The target is YojE from Bacillaceae: MDYQHLLTEYRKLWNNRQLEESNLLNSEETLKEAIRRELLDENSHPRVRKGKYEKFYTASKRLLASSLKDSDKTSLLEIYVEIMENL

The starting binder is an antibody Fv: VH: QVQLQQSGPRLVRPSQTLSLTCAISGDSDESQPPIYSWIRQSPSRGLEWLGRTNFKFPGSDDYAVSVKSRITVNPDTSRNQFTLQLNSVTPEDTALYYCARLLKRQRSFYYYFKYWGQGTLVTVSS VL: QSALTQPASVSGSPGQSITISCTGTSSDTGSINYVSWYQQHPDKAPKVLLYEVSKRPSGVSSRFSGSKSGNTASLTISGLQAEDQADYHCSSKAGLRTWVFGGGTKLTVL

In silico complex, binder last:
């Protein structure tokens, strides 16, 4: 698993918007934390946050509609599934 | 305290299926995903992780490449236990088999094997 | 064959510090970033000493510490005691939800 590459591809789903970063996090941790925040809808106000299953559906559709390589879509989806198991 | 109690035959003939059961008892931590594994140990190969199961998402199994074509790990929520089935065994499958409970730190995605069964020595021989 | 390489044996005298290494087979894996360490006495199941390289579960002595550098994780046992004589195993992720163990290290306390 090339997390540095996958993090770059993940950022493309958000028009290369800069992710929140920490000097204590490597590429794997940065990517997984970003996906966790996405699935928990943490950038939304708590009273209007969407549920994790709705967010996973939306994320899956975004991946399918993207221009990423099929292998990268598969790798990112596997990480989304891993994170869902931890929520 | 989670306790893991293993059961199953200690002798299996070559080409048959090795079946072991791990019964789970003790306090349940609802904050921990219910993830369990089988691990075996032999003098020639040391500890070898075989596979895992998640009681919350049955059928979402992960297996070691070395046994992937022959292994099934099945959770049984109604009996609070999970099983190992290893098909087409050979004498190289002779080992001490452990079941284990995986835990993680809150907000981590990285597990460790916290609770282990007592071990079951399985001999594959004619 | 194991993706994690450990020395087969190490030894030390009571009161000394010893270090056991666990090296991944490739610097690109990153697998040692989440290394766990297990102690195993004869005829007993392994017991976790450290997880995520250096984190110690409650009930584990502070004499056990962990670190990593490059593609090598290290378990250090300070103030070596007779009961530390055991086998020591490292473990890490091999994939998203798969694991591998090192070959194990037999520690002898002389």

The site is mostly helical and rich in acidic residues. One part contains target Glu28, Glu29 and Glu33 alongside Lys32 and Arg36. The other contains Glu78, Glu82, Glu85 and Asn86, with Ile79 and Ile83 offering nonpolar surface. At the start, heavy-chain CDR-H3 spans both parts, CDR-H2 meets Glu85, and the light-chain loops CDR-L1 and CDR-L3 sit near Glu28 and Glu82, respectively.

Numbering is sequential along each chain. Nothing here has been assayed; every structure and every effect on binding is a model's prediction. Each round makes substitutions in the template, meaning the best design so far, and is judged against it.

## Round 1: light-chain Y34S

Y34S in CDR-L1 improves predicted affinity for the target. Light-chain Tyr34 rests against target Glu28 and hydrogen-bonds to Glu29, whereas serine makes no lasting contact. Heavy-chain Tyr110 switches from Glu28 to a hydrogen bond with Glu29, heavy-chain Arg107 gains a salt bridge to target Glu42, and heavy-chain Pro33 meets target Asn86. The benefit may come from letting the surrounding loops settle differently. Ser34 is carried forward.

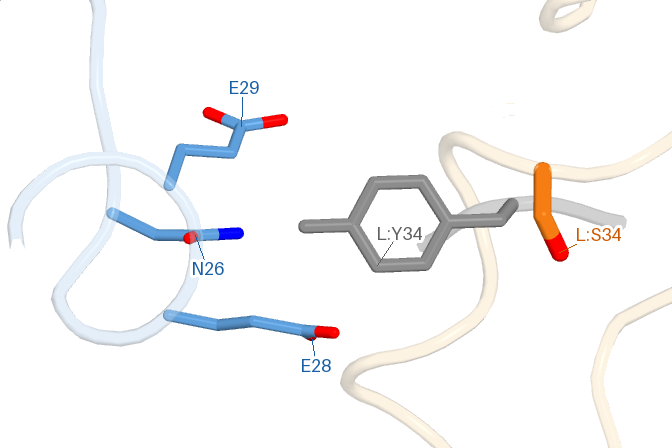
Light-chain Y34S near target Asn26, Glu28 and Glu29, with the old side chain gray, the new one orange and target residues blue. These views use one predicted model apiece and draw its polar contacts as dashes; a bond that most other predictions lack is treated as absent in the text.

## Round 2: heavy-chain R105E, light-chain G30D and S34Y

The call for R105E, G30D and S34Y together is that predicted binding is down. The restored light-chain Tyr34 hydrogen-bonds to target Glu28 and Lys32, but its neighbor Asn33 loses a hydrogen bond to target Glu29. Heavy-chain position 105 stays out of contact, and light-chain Asp30, like glycine, only grazes target Asn26 and Glu28. Extra negative charge near an acidic site could hurt, as could the returning tyrosine.

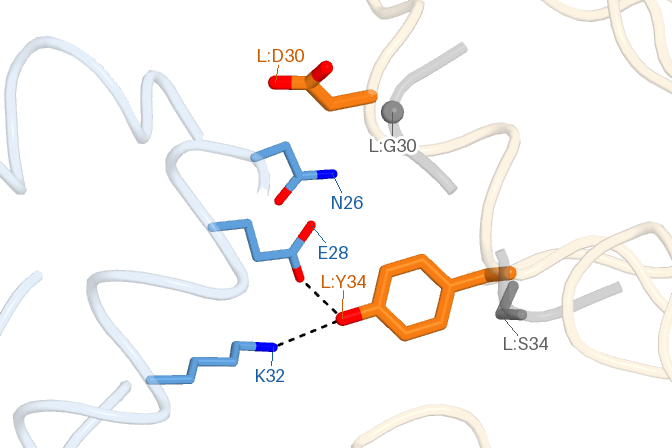
Light-chain G30D and S34Y with target Asn26, Glu28 and Lys32.

## Round 3: heavy-chain F109Y

With F109Y in CDR-H3, the complex is expected to form less readily. Heavy-chain Phe109 nestles among target Lys32, Glu33, Arg36 and Ile83. Tyrosine adds hydrogen bonds to Glu33, including its backbone, but trades Arg36 for Glu29 as a packing partner. The heavy-chain Arg107 bridge to Glu42 and the light-chain Asn33 bond to Glu29 also go. Accommodating the hydroxyl apparently costs more than its hydrogen bonds return.

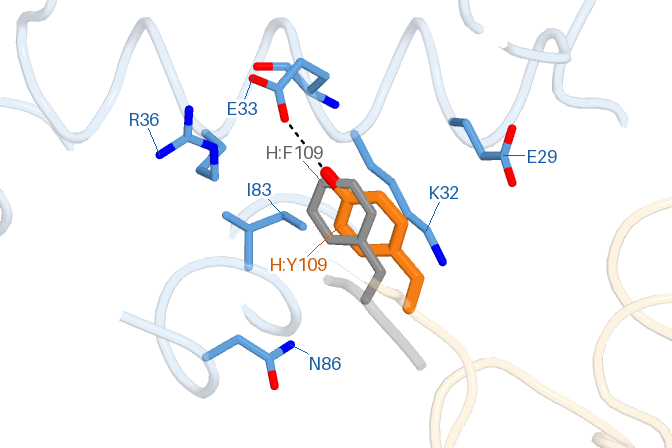
Heavy-chain F109Y among target Glu29, Lys32, Glu33, Arg36 and Ile83.

## Round 4: heavy-chain K56E and R107L, light-chain L96V

K56E, R107L and L96V leave the Fv a weaker binder in the model. Heavy-chain Glu56 turns a like-charge encounter with target Lys52 into a salt bridge. Heavy-chain Leu107 removes a similar repulsion with target Arg36, but gives up the bridge to Glu42. Light-chain Val96 keeps contact with target Glu78 and exchanges Met1 for Glu82. Relieving repulsion is not enough here, and the loss cannot be assigned to one substitution.

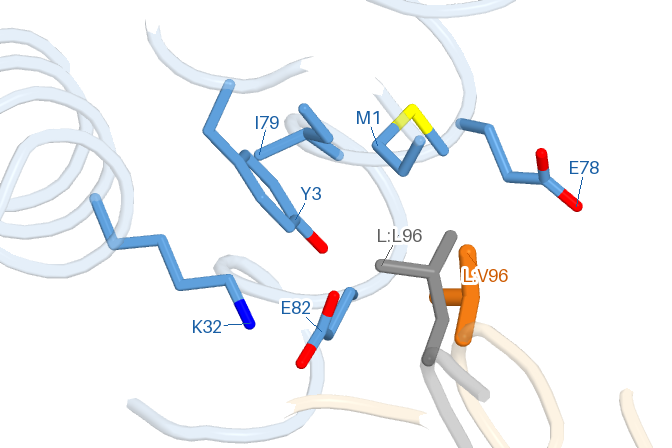
Light-chain L96V near target Met1, Glu78, Ile79 and Glu82.

## Round 5: heavy-chain F55M, F57Y and K104Q

When F55M, F57Y and K104Q enter the template, predicted binding improves. In CDR-H2, Tyr57 keeps the ring against target Glu85 and adds a hydrogen bond to target Tyr53, while position 55 has no stable contact either way. In CDR-H3, Gln104 touches target Asn86 more lightly than lysine does.

Elsewhere, heavy-chain Arg52 and light-chain Arg97 both gain salt bridges to target Glu82. Better charge pairing may explain the gain, though no substitution is tested alone. All three are carried forward.

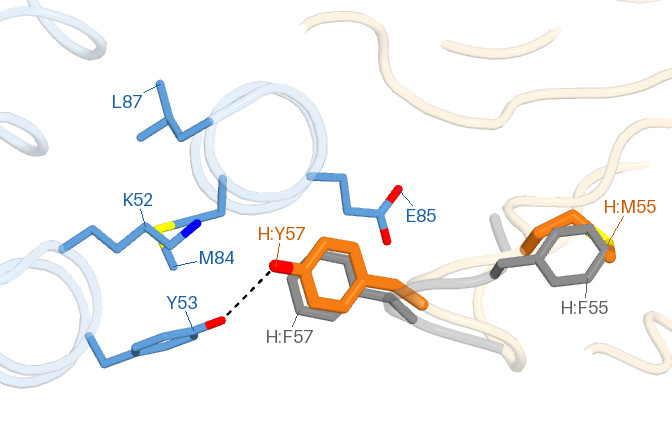
Heavy-chain F57Y and F55M beside target Lys52, Tyr53 and Glu85.

## Round 6: heavy-chain K56N and Y57F, light-chain G30D

The combination of K56N, Y57F and G30D weakens computed affinity. Heavy-chain Phe57 still lies against target Glu85 but cannot hydrogen-bond to Tyr53. Heavy-chain position 56 has no steady partner before or after, and light-chain Asp30 settles against target Asn26. Both the missing hydroxyl and the more negative charge are plausible causes.

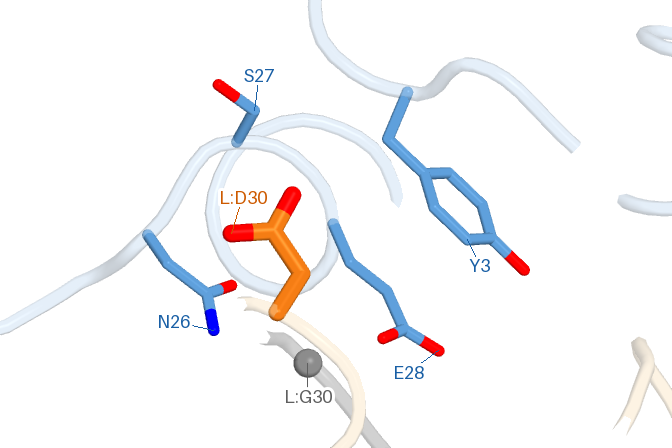
Light-chain G30D near target Tyr3, Asn26, Ser27 and Glu28.

## Round 7: heavy-chain Y57M

For Y57M alone, modelled binding is down. Methionine loses the bond to target Tyr53 and only brushes Glu85. Heavy-chain Asn54 picks up Glu85, but heavy-chain Ser60 lets go of it, and heavy-chain Arg52 and light-chain Arg97 lose their bridges to Glu82. A flat, rigid ring seems to support this polar network better than a flexible side chain.

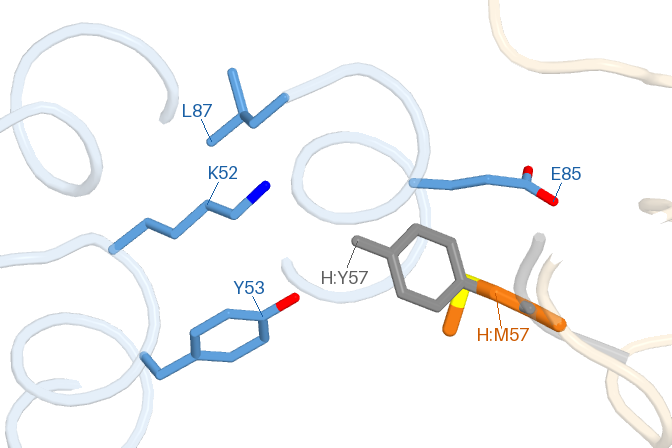
Heavy-chain Y57M with target Lys52, Tyr53, Glu85 and Leu87.

## Round 8: heavy-chain Y111F

If CDR-H3 takes Y111F, the complex is predicted to form much less readily. Heavy-chain Tyr111 hydrogen-bonds to target Asn86 in the template, and the phenylalanine variant cannot be placed reliably on the target. Since only the hydroxyl is removed, its polar interaction is probably an important anchor.

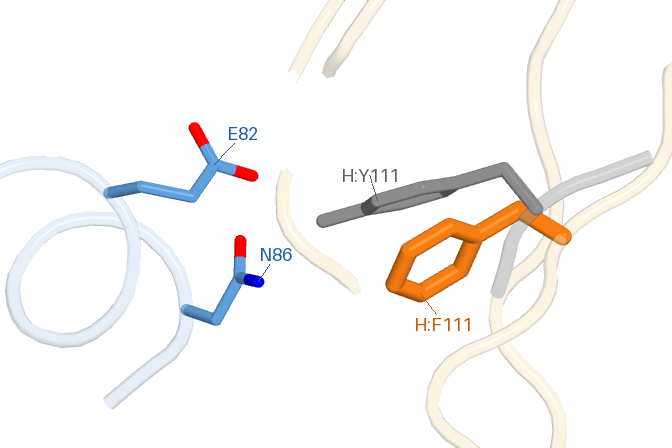
Heavy-chain Y111F laid onto the template's pose, near target Glu82 and Asn86.

## Round 9: light-chain K93Y

K93Y in CDR-L3 makes the Fv a far weaker predicted binder. In the template, light-chain Lys93 forms a salt bridge with target Glu28 while sitting close to the like-charged Lys32. With tyrosine, the model finds no trustworthy binding arrangement. The bridge likely outweighs the repulsion, although the bulky ring may also fit poorly.

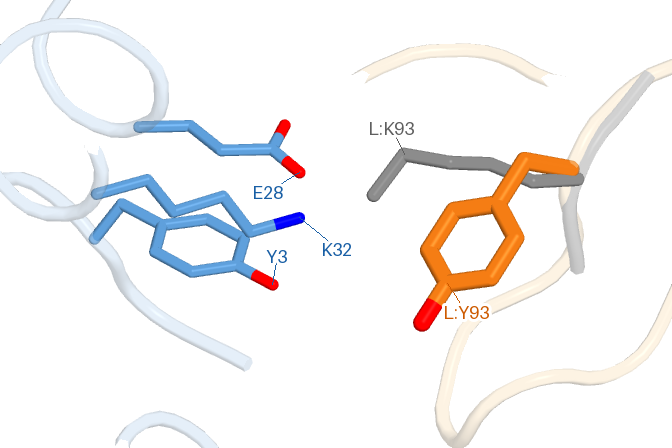
Light-chain K93Y overlaid on the template's pose, with target Tyr3, Glu28 and Lys32.

## Round 10: light-chain R97S

When R97S is introduced into CDR-L3, computed binding declines sharply. Light-chain Arg97 lies against target Glu82 and forms salt bridges with Glu82 and Glu85. Serine has neither the reach nor the charge for that job. The Fv adopts a different pose, with Ser97 just skimming target Leu24 and Asn26, which suggests that the arginine helps set the binding orientation.

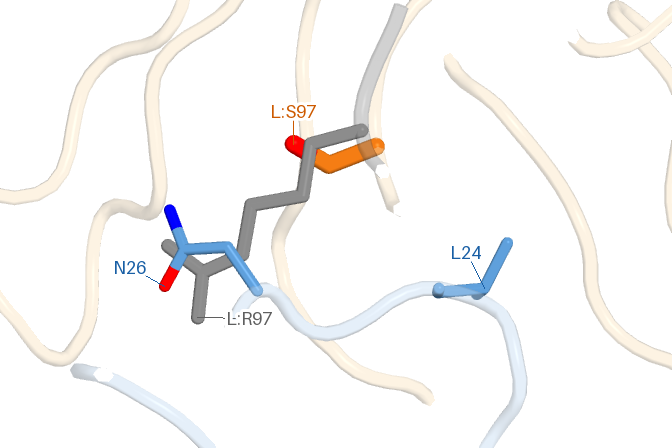
Light-chain R97S near target Leu24 and Asn26, with the template laid onto the new pose.

## Round 11: heavy-chain Q104L and K114A, light-chain N33L

Together, Q104L, K114A and N33L greatly weaken predicted affinity. Leucine cannot reproduce the side-chain hydrogen bonding of light-chain Asn33, which pairs with target Glu29. In the template, heavy-chain Gln104 only grazes target Asn86, and heavy-chain Lys114 has no lasting contact. That makes N33L a natural suspect, but the variant has no dependable pose and the substitutions are not separated.

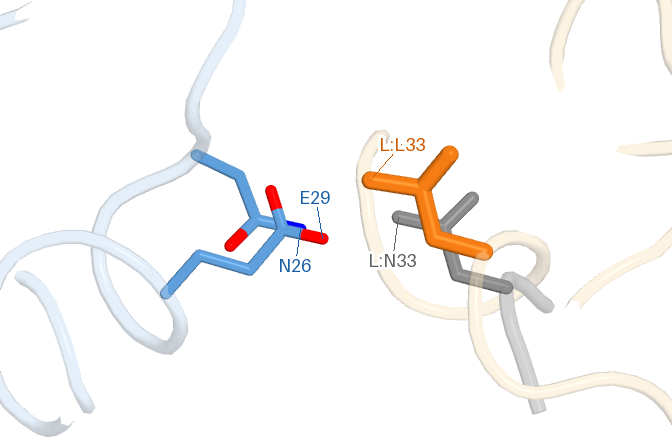
Light-chain N33L beside target Asn26 and Glu29.

## Round 12: heavy-chain L103G

The prediction for L103G in CDR-H3 is that binding is up. Neither leucine nor glycine makes steady contact with the target, yet heavy-chain Tyr111 gains a hydrogen bond to target Glu82 while keeping Asn86. Less bulk or more backbone freedom may let the loop seat that tyrosine better. Gly103 joins the template.

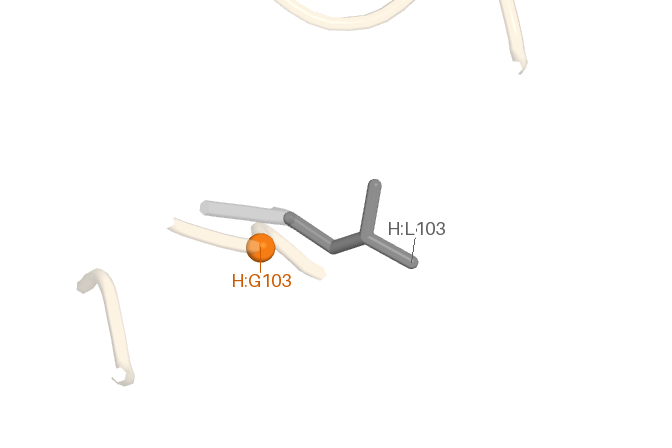
Heavy-chain L103G, with no target residue close enough to draw.

## Round 13: heavy-chain Y57P and Y111G, light-chain R97T

With Y57P, Y111G and R97T, the complex is expected to form far less readily. These remove the heavy-chain Tyr57 ring from target Glu85, the heavy-chain Tyr111 bonds to Glu82 and Asn86, and the light-chain Arg97 bridges to Glu82 and Glu85. No convincing pose emerges. The result agrees with the earlier single substitutions at these positions, without showing each one's share.

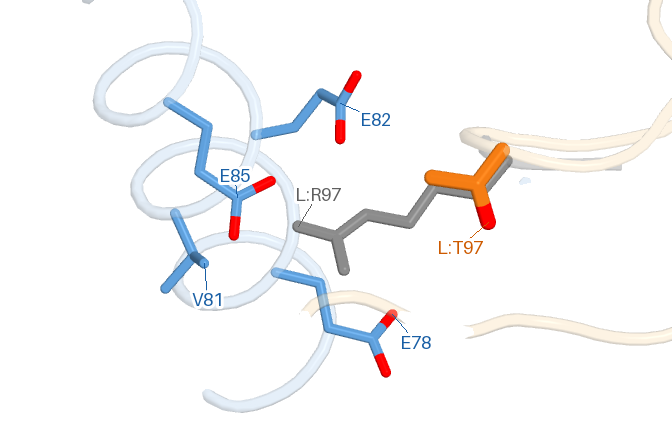
Light-chain R97T laid onto the template's pose, near target Glu78, Val81, Glu82 and Glu85.

## Round 14: heavy-chain Q106E

Q106E in CDR-H3 leaves the Fv about as good a binder in the model. Neither side chain engages the target steadily, which probably explains why the added charge is tolerated. Neighboring heavy-chain Arg107 gains a salt bridge to target Glu33 without a clear benefit. The template keeps Gln106.

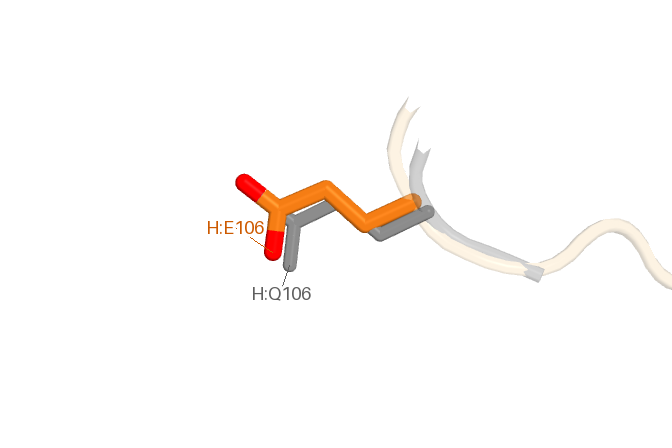
Heavy-chain Q106E, with no target residue near enough to show.

## Round 15: heavy-chain F109D

When F109D goes into the template, predicted binding falls steeply. Aspartate might seem a good partner for target Lys32 and Arg36, but it removes the ring that fits against them and Ile83, and it puts an acid near Glu33. The variant's placement is uncertain. Taken with F109Y, this suggests that the patch prefers a nonpolar ring despite its charged residues.

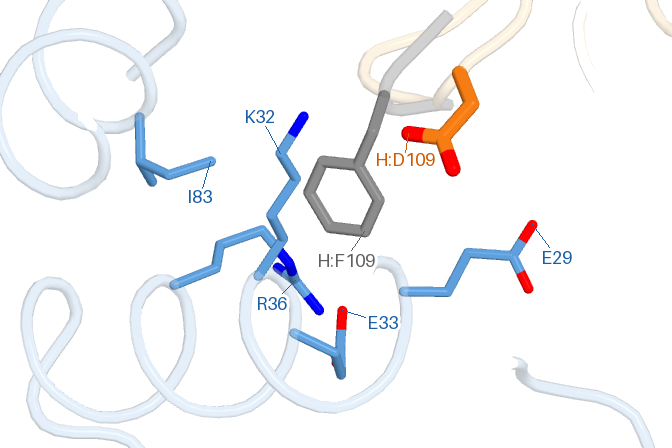
Heavy-chain F109D overlaid on the template's pose, among target Glu29, Lys32, Glu33, Arg36 and Ile83.

## Round 16: heavy-chain Y57P

Y57P on its own weakens modelled affinity. In the current template, heavy-chain Tyr57 rests on target Glu85, with no steady bond to Tyr53. Proline loses that packing, and light-chain Leu96 comes away from target Ile79. Heavy-chain Arg107 gains contacts with target Glu33 and Arg36, apparently too little to make up for the ring.

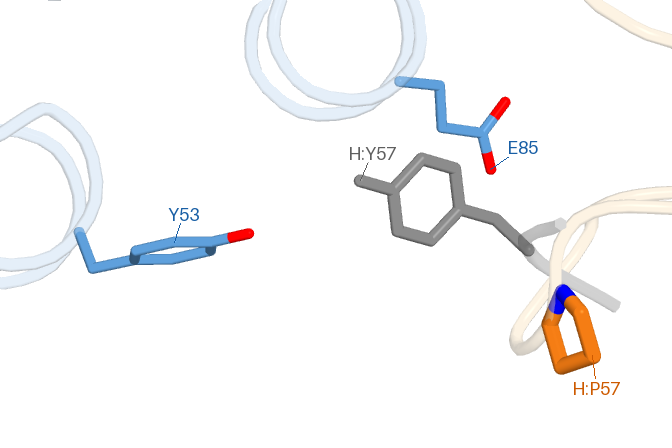
Heavy-chain Y57P beside target Tyr53 and Glu85.

## Round 17: heavy-chain Y57N

The call for Y57N is that predicted binding is far down. Asparagine makes only glancing contact with target Glu85, and light-chain Arg97 loses its packing against Glu82. As with methionine and proline, the missing aromatic surface is a likely cause. The contacts do not explain why asparagine costs more than those two.

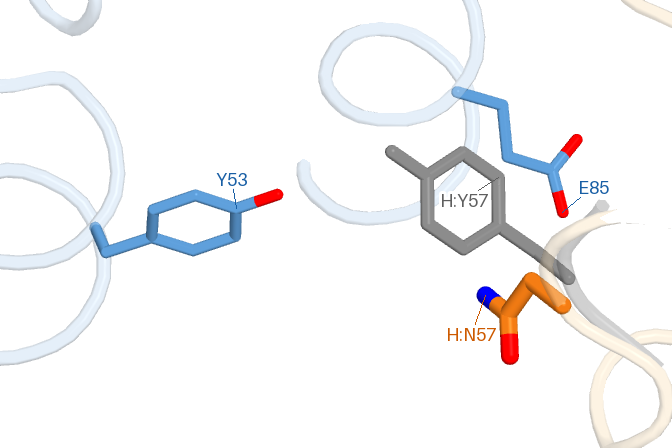
Heavy-chain Y57N with target Tyr53 and Glu85.

## Round 18: heavy-chain R52K, N54P and S60R

If CDR-H2 takes R52K, N54P and S60R, the complex is predicted to form much less readily. Heavy-chain Lys52 keeps the charge of arginine but loses its bridges to target Glu82 and Glu85. In the same loop, Pro54 drops a faint contact with Glu85, and Arg60 trades serine's hydrogen bond to Glu85 for a bridge to target Glu78. Heavy-chain Tyr111 also loses its bond to Glu82. The new bridge seems a poor exchange for that network, though no single substitution can be blamed.

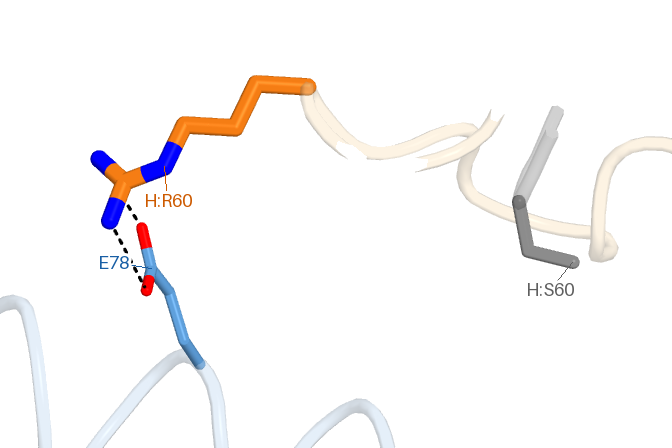
Heavy-chain S60R near target Glu78, with the template laid onto the new pose.

## The resulting design and what the target favors

The best design is the round 12 template, which carries light-chain Y34S and heavy-chain F55M, F57Y, L103G and K104Q and is predicted to bind far better than the start.

Its sequence is: VH: QVQLQQSGPRLVRPSQTLSLTCAISGDSDESQPPIYSWIRQSPSRGLEWLGRTNMKYPGSDDYAVSVKSRITVNPDTSRNQFTLQLNSVTPEDTALYYCARLGQRQRSFYYYFKYWGQGTLVTVSS VL: QSALTQPASVSGSPGQSITISCTGTSSDTGSINSVSWYQQHPDKAPKVLLYEVSKRPSGVSSRFSGSKSGNTASLTISGLQAEDQADYHCSSKAGLRTWVFGGGTKLTVL

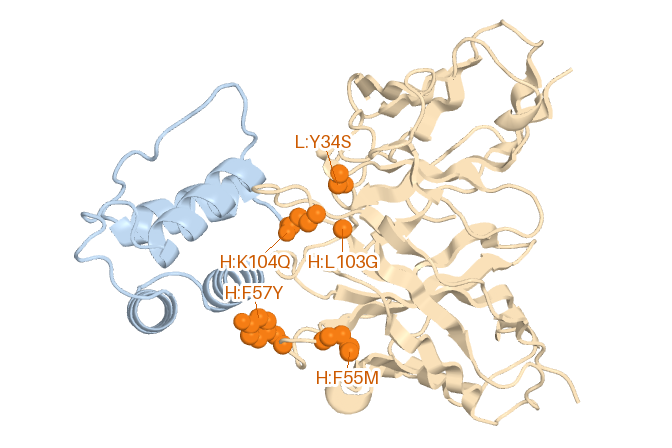
The whole final complex, with the target pale blue, the binder pale orange and side chains that differ from the start as orange spheres.

The predictions favor a network of positive charges and hydrogen-bond donors around target Glu82, Glu85 and Asn86. Heavy-chain Arg52 and light-chain Arg97 supply the salt bridges, and heavy-chain Ser60 and Tyr111 supply hydroxyls. Single substitutions support Arg97 and Tyr111 directly, while the case for Arg52 and Ser60 rests on contacts and a combined change. Across the site, the model favors light-chain Lys93 opposite target Glu28, with light-chain Asn33 and heavy-chain Tyr110 hydrogen-bonding to Glu29.

Aromatic packing completes the modelled interface: heavy-chain Tyr57 against Glu85, and heavy-chain Phe109 among Lys32, Glu33, Arg36 and Ile83. Light-chain Leu96 adds nonpolar contact near Ile79. Small residues are favored at light-chain 34 and heavy-chain 103, probably because they let neighbors sit better.

The predictions argue against removing the ring at heavy-chain 57, making heavy-chain 109 polar, deleting the hydroxyl at heavy-chain 111, or neutralizing light-chain 93 or 97. They also favor judging any new hydrogen bond or salt bridge by what it displaces, since several variants gain one and still fall behind the template.